Minibinder variants against a response regulator receiver domain

The target is a response regulator receiver domain-containing protein from Alphaproteobacteria.

Target sequence: MSVILVVEDDAFIRQAALWMIEDLGHDALFAEDLAGALSHLNATAPIDALFVDIRLAKLAFGGYDVANQAVGIRPGLRILYTSGSPITAAMIDMFVDDGQFLQKPYSLEQLGVSVGRLLQ

Starting binder sequence: LFPTDHIMTFKDLIRYIAELIREFTKESTDAAKDTLAKPGLSLKQKARQIKEAVTWRADLLIFMIGRAIRRYIREHQ

A model of the two together, with the target as the first chain:
Amino acid sequence: MSVILVVEDDAFIRQAALWMIEDLGHDALFAEDLAGALSHLNATAPIDALFVDIRLAKLAFGGYDVANQAVGIRPGLRILYTSGSPITAAMIDMFVDDGQFLQKPYSLEQLGVSVGRLLQ
Amino acid sequence: LFPTDHIMTFKDLIRYIAELIREFTKESTDAAKDTLAKPGLSLKQKARQIKEAVTWRADLLIFMIGRAIRRYIREHQ
Repeated sequence: MSVILVVEDDAFIRQAALWMIEDLGHDALFAEDLAGALSHLNATAPIDALFVDIRLAKLAFGGYDVANQAVGIRPGLRILYTSGSPITAAMIDMFVDDGQFLQKPYSLEQLGVSVGRLLQ
Repeated sequence: LFPTDHIMTFKDLIRYIAELIREFTKESTDAAKDTLAKPGLSLKQKARQIKEAVTWRADLLIFMIGRAIRRYIREHQ
């Protein structure tokens, strides 16, 4: 069992992701923006991974900013990025080291594969 | 038809499903509005993006309704 912080501004997608993570046997925390994510990251509760939408609150690169600050606060935090756009080399250049990617739309099975790889 | 064993009532289940449908409708409408406001897209491109956004949210809705129904059934065994 791990704790995954979900950062997603679409409330419906966020709720589905939280329940998918619970169904995969993990605990979930949530935020809809950078401020909410930092509130969790600066608290004392353990967080094993970040699942972050690259586009947050209409900021095209908001998820990169969240991830970069998150690994500064919690060294060794594992990062899974998600986007409606296919992955590109330019996007990979902006990822934290060892950052992983899951393209939207995703299913419970696809999220399970990605989370399983992330937490290895 | 579901058995009527009694932690979550059938009325509670129906109310919860109704809430999921309302959230689906609100978020789908908001996604469509955001797509329509985008500069640089043709009407055909906007329609395609709206369809994709709504279709995925419908798949998620089905997942969440199924989860609620399975919970109801388990609680009433």

All structures and binding effects described here are computed predictions, not experimental measurements.

1. Is the M64I variant going to bind the target worse than the starting design? No, it is predicted to bind about equally. From the binder's second helix, isoleucine meets the same target residues as methionine: F12, Q15, A16 and W19. Binder F63 also gains contact with target A16, and binder A68 with target W19. Either aliphatic side chain seems to suit this largely nonpolar patch. The starting design remains the parent, the best design so far, on which the next step builds.

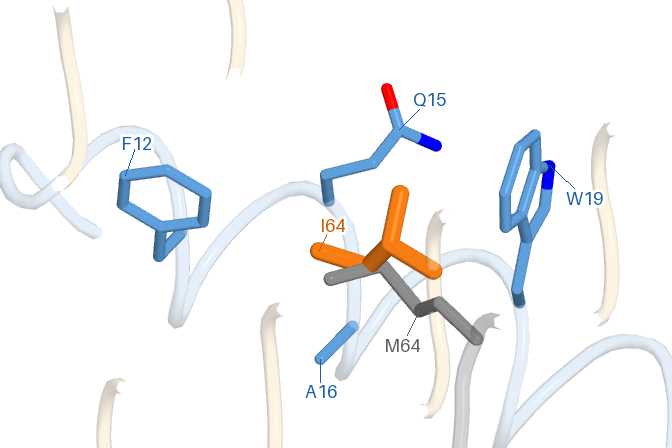
Binder replacement M64I, with the old side chain in gray, the new one in orange, and target F12, Q15, A16 and W19 in blue. In every panel, a dashed line is a polar contact in that particular model; the text follows the consensus of the predictions, so the two can differ.

2. How does F24L+R57T affect the binder's recognition of the target? Predicted recognition suffers. Both positions, 24 in the first helix and 57 in the second, still touch target F12, but the short, neutral threonine loses arginine's salt bridge to target D10. That loss is a plausible cause, although the step does not separate the two replacements. Neither is kept.

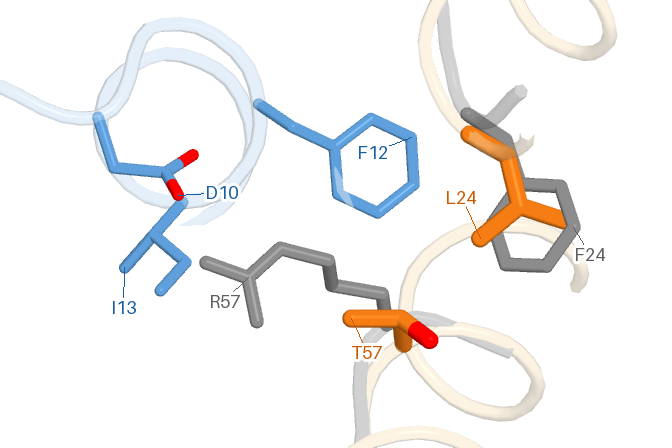
Binder replacements F24L+R57T beside target D10, F12 and I13.

3. Would M64F likely compromise the binder's hold on the target? Yes, the modelled hold weakens. Phenylalanine still meets target F12, Q15, A16 and W19, but contacts shift elsewhere. Binder Y16 leaves target W19, binder R57 leaves target F12, and binder W56 loses its hydrogen bond to the backbone of target Y106, while binder E27 gains one to the backbone of target A11. The rigid ring may be too bulky to let its neighbours settle as before. The parent keeps M64.

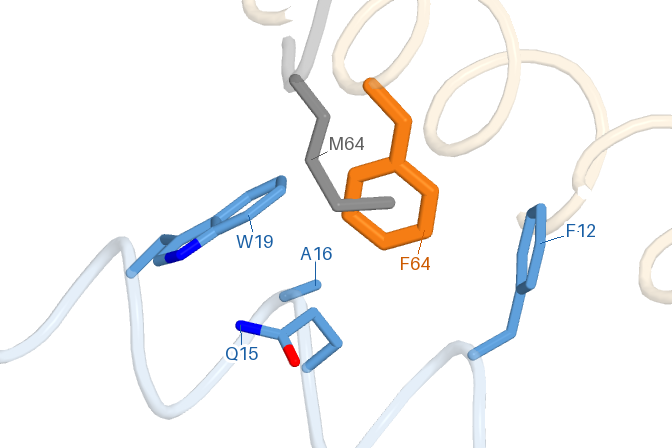
Binder replacement M64F beside target F12, Q15, A16 and W19.

4. Is the F63L variant going to bind the target worse? Yes, weaker binding is predicted. In the parent, this second-helix phenylalanine lies against target W19 and M20, whereas leucine finds no lasting contact. Binder W56 also loses its hydrogen bond to target Y106, and binder R67 its close packing with target D23. An aromatic ring's reach and broad face seem to matter here, and F63 stays.

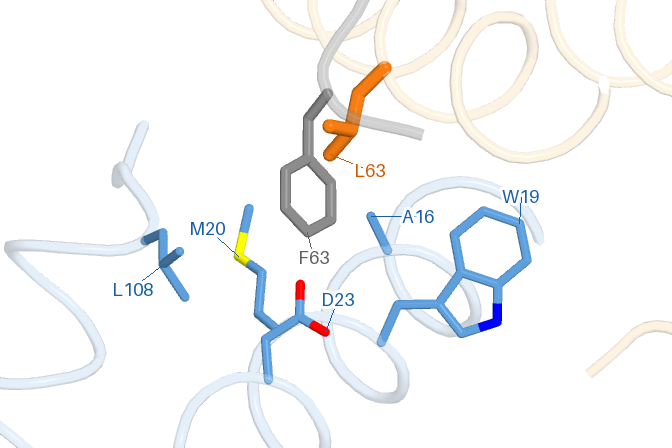
Binder replacement F63L beside target A16, W19, M20, D23 and L108.

5. What does R57W do to recognition of the target? Recognition is expected to suffer. Tryptophan preserves the contact with target F12 but has no positive charge to pair with target D10. A larger nonpolar surface apparently cannot make up for the salt bridge in this parent, so the arginine is retained.

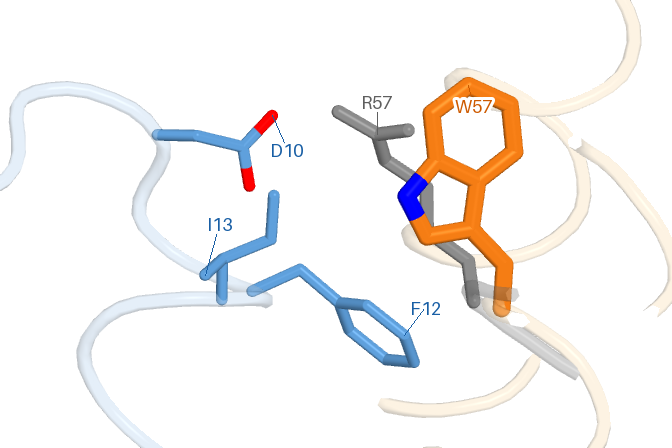
Binder replacement R57W beside target D10, F12 and I13.

6. Would F24A likely loosen the binder's hold? Unlikely, as the predicted hold stays about the same. Even alanine touches target F12 from this first-helix position, suggesting that the binder's ring adds little. That makes R57T the more likely cause of the decline in step 2, without proving it. The parent is unchanged.

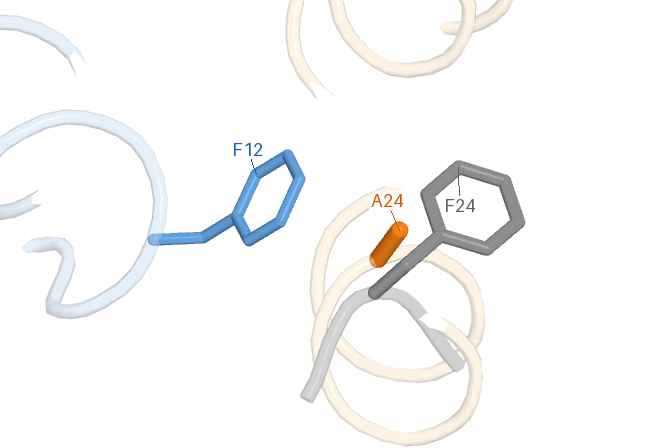
Binder replacement F24A beside target F12.

7. Is the L60V variant going to bind the target worse? Yes, it is predicted to bind far worse. Leucine reaches from the second helix into a nonpolar patch formed by target F12, I13 and A16. With valine, the binder cannot be placed reliably on the target, so there are no new contacts to compare. Valine is shorter, branches close to the backbone and favors helices less, any of which could unsettle this central contact. L60 stays.

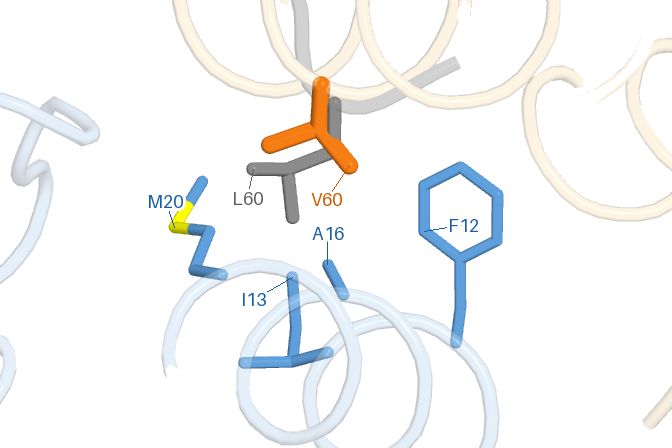
Binder replacement L60V with target F12, I13, A16 and M20.

8. Could you help me understand the effect of A68L on recognition? Predicted recognition improves greatly. Alanine at this second-helix position has no consistent contact with the target, while leucine extends to target W19. Binder F2, in a loop, also comes against W19, and binder Y16 leaves it. Better burial of the tryptophan's broad ring is the likely explanation. The A68L variant becomes the parent.

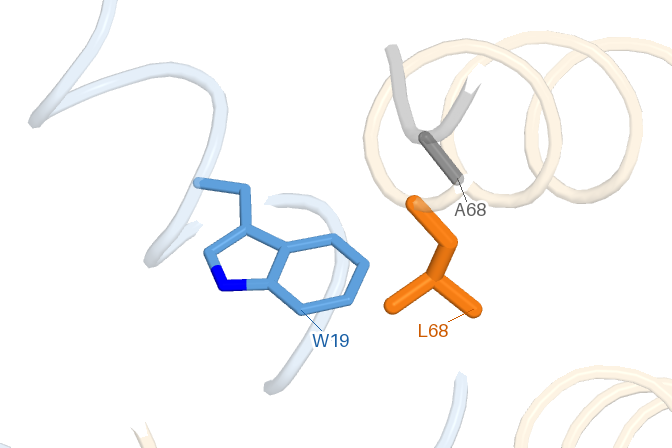
Binder replacement A68L beside target W19.

9. Would E23L likely compromise the hold on the target? Unlikely, as the hold is predicted to tighten. The first-helix glutamate only grazes target A11 and F12, whereas leucine rests against F12. Binder E27 gains a hydrogen bond to the backbone of target A11, and binder R57 reaches target I13. A nonpolar side chain probably suits the aromatic F12 better than a charged one. E23L joins A68L in the parent.

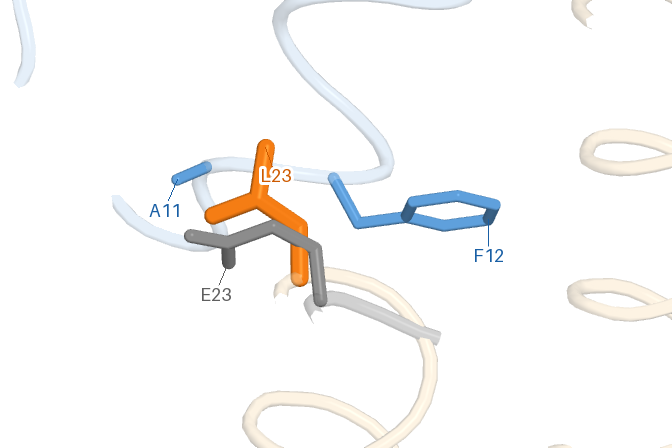
Binder replacement E23L beside target A11 and F12.

10. Is R57W going to make this parent bind worse? Yes, computed binding is worse again. Arginine pairs with target D10 and touches target F12 and I13, and tryptophan retains only the F12 contact. Binder E27 also loses its hydrogen bond to target A11. A new contact between binder L1 and target Q15 apparently does not compensate, and the replacement is dropped.

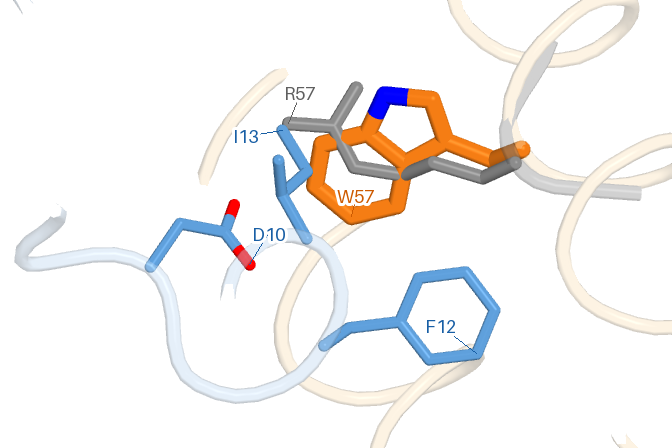
Binder replacement R57W with target D10, F12 and I13.

11. How does E27S+F63Y change recognition of the target? Modelled recognition improves. In the first helix, glutamate places a negative charge near target D10, itself negative. Serine hydrogen-bonds to D10 instead, keeping the contact with target F12 but giving up the bond to target A11. Tyrosine preserves the ring contacts with target W19 and M20 and adds hydrogen bonds to their backbone and to target D23. Binder R57 loses its salt bridge to D10, so that pairing appears dispensable in this setting. Reduced repulsion and the tyrosine's hydroxyl could both help, but their effects are not separated. Both replacements pass into the parent.

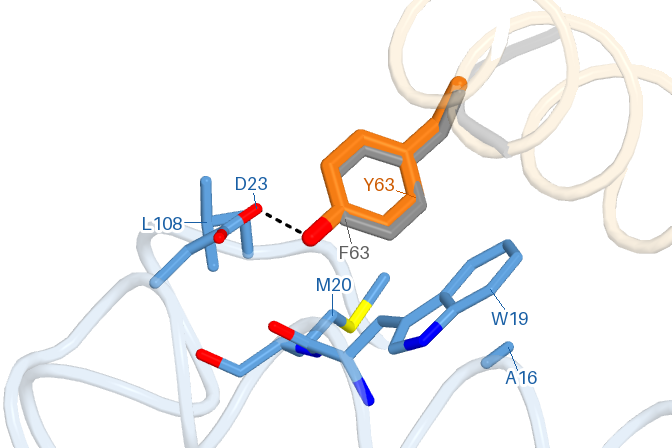
Binder replacement F63Y beside target A16, W19, M20, D23 and L108.

12. Would Y16N+T55G likely weaken the binder's hold? Unlikely, with the computed hold about the same. Neither position 16 in the first helix nor 55 in the second keeps in contact with this target surface, before or after. Binder E52 comes against target P105 without an evident benefit, and the parent stands.

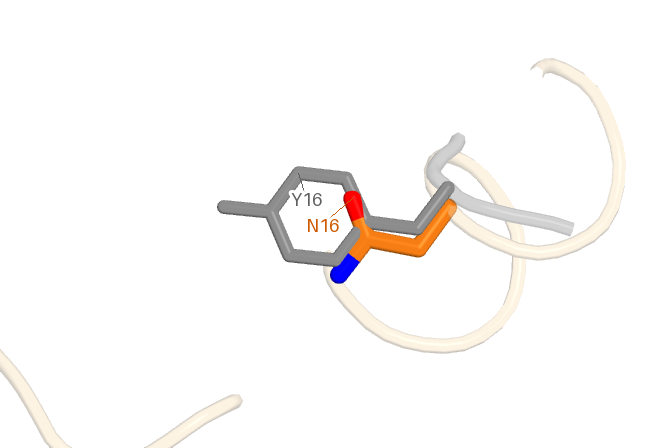
Binder replacement Y16N, with no target residue near enough to be drawn.

13. Is the F24S variant going to bind the target worse? No, about equal binding is expected. Serine still touches target F12, and binder E52 gains contact with target P105. As with alanine, a small side chain seems sufficient at position 24, even a polar one. With no clear gain, the parent keeps F24.

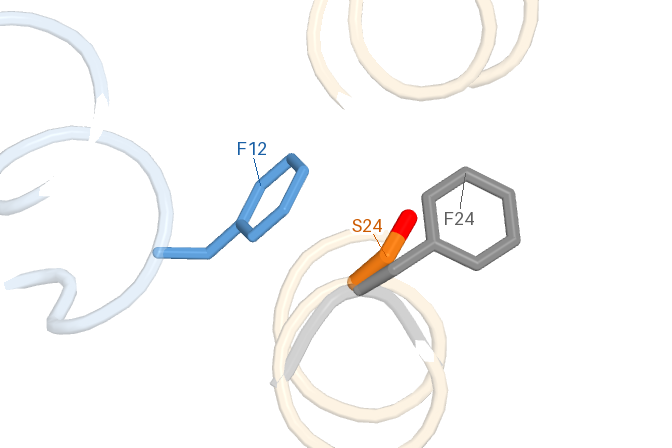
Binder replacement F24S beside target F12.

14. What effect does R15E have on recognition? Predicted recognition looks essentially the same. The replacement reverses a charge on the binder's first helix, but neither side chain engages the target in a sustained way, which probably explains the indifference. It is not carried forward.

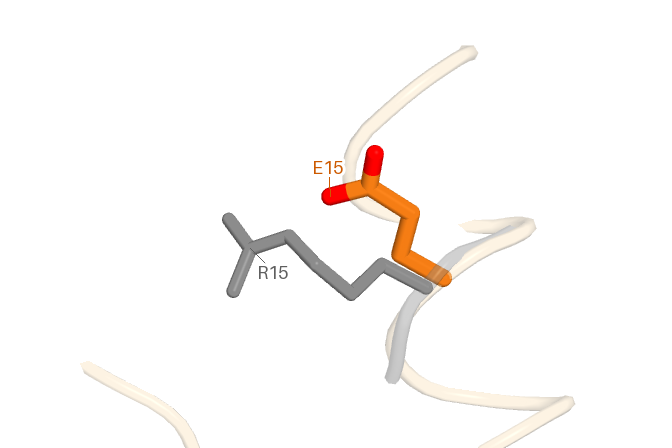
Binder replacement R15E, with no target residue close enough to appear.

15. Would F24R+W56K likely compromise the binder's hold? Yes, a weaker hold is predicted. From the second helix, W56 spans target I13 and the target loop residues K104, P105 and Y106, hydrogen-bonding to the backbone of Y106. Lysine retains only the P105 contact. Binder R57 trades target I13 for P105, and binder Y63 loses its packing against target W19. Arginine at 24 still meets target F12. The contacts point toward the missing tryptophan, though a cost from F24R cannot be excluded. Neither replacement is kept.

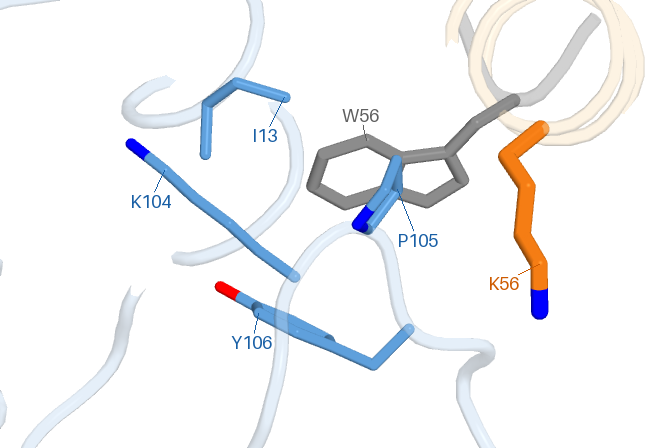
Binder replacement W56K beside target I13, K104, P105 and Y106.

16. Is the A32V+K51I variant going to bind worse? No, it is modelled to bind about equally. Positions 32 and 51, in the first and second helices respectively, make no regular target contact in either form, although binder E52 again picks up target P105. Nonpolar bulk that does not reach the target seems to offer little, and the parent stays as it is.

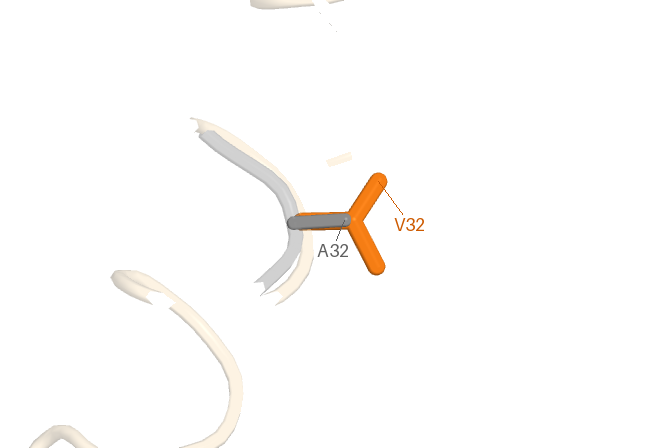
Binder replacement A32V, with no target residue near enough to be shown.

17. How does F2Y+L23V affect recognition of the target? It looks essentially unchanged in the prediction. Tyrosine in the binder's loop lies against target Q15 and W19 as phenylalanine does, and valine maintains leucine's contact with target F12. These conservative replacements appear to do the same jobs as the residues they replace, and neither is adopted.

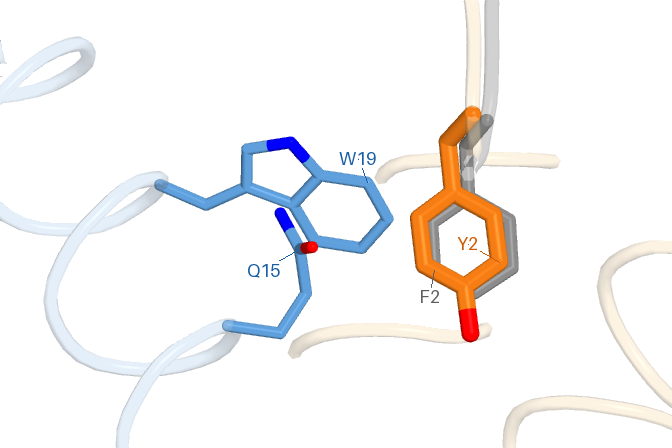
Binder replacement F2Y beside target Q15 and W19.

The best design in the series carries E23L+E27S+F63Y+A68L. It is predicted to bind far better than the starting design, and its interface is modelled with confidence.

Final binder sequence: LFPTDHIMTFKDLIRYIAELIRLFTKSSTDAAKDTLAKPGLSLKQKARQIKEAVTWRADLLIYMIGRLIRRYIREHQ

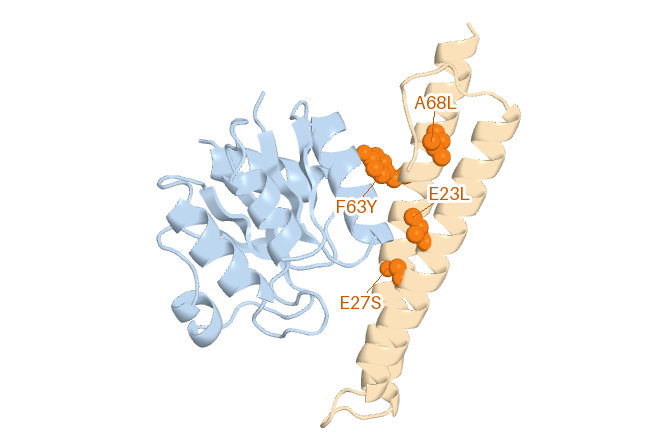
The whole final complex, with the target in pale blue, the binder in pale orange and the side chains that differ from the start as orange spheres.

The predictions favor a binder that covers the nonpolar face of the target helix bearing F12, I13, A16, W19 and M20. The binder's second helix carries most of that interface, with leucine at 60, methionine or isoleucine at 64, an aromatic ring at 63 and leucine at 68 against target W19. Binder L61 and a nonpolar residue at 23 help cover target F12, a ring at binder position 2 flanks target W19, and binder W56 extends the interface to the target's K104 to Y106 loop.

At the target's acidic edges, the predictions favor hydrogen-bonding partners. Binder S27 by target D10 and binder Y63 by target D23 are favored as a pair. Arginine is preferred to tryptophan at 57, although its salt bridge is absent from the final model. Binder R67 pairs with target E22 and D23, but no step tests it. Position 24 tolerates small side chains, and replacements away from the interface make little predicted difference.

The predictions argue most strongly against shortening binder L60 to valine. They also disfavor phenylalanine at 64, leucine at 63, and the combinations F24L+R57T and F24R+W56K.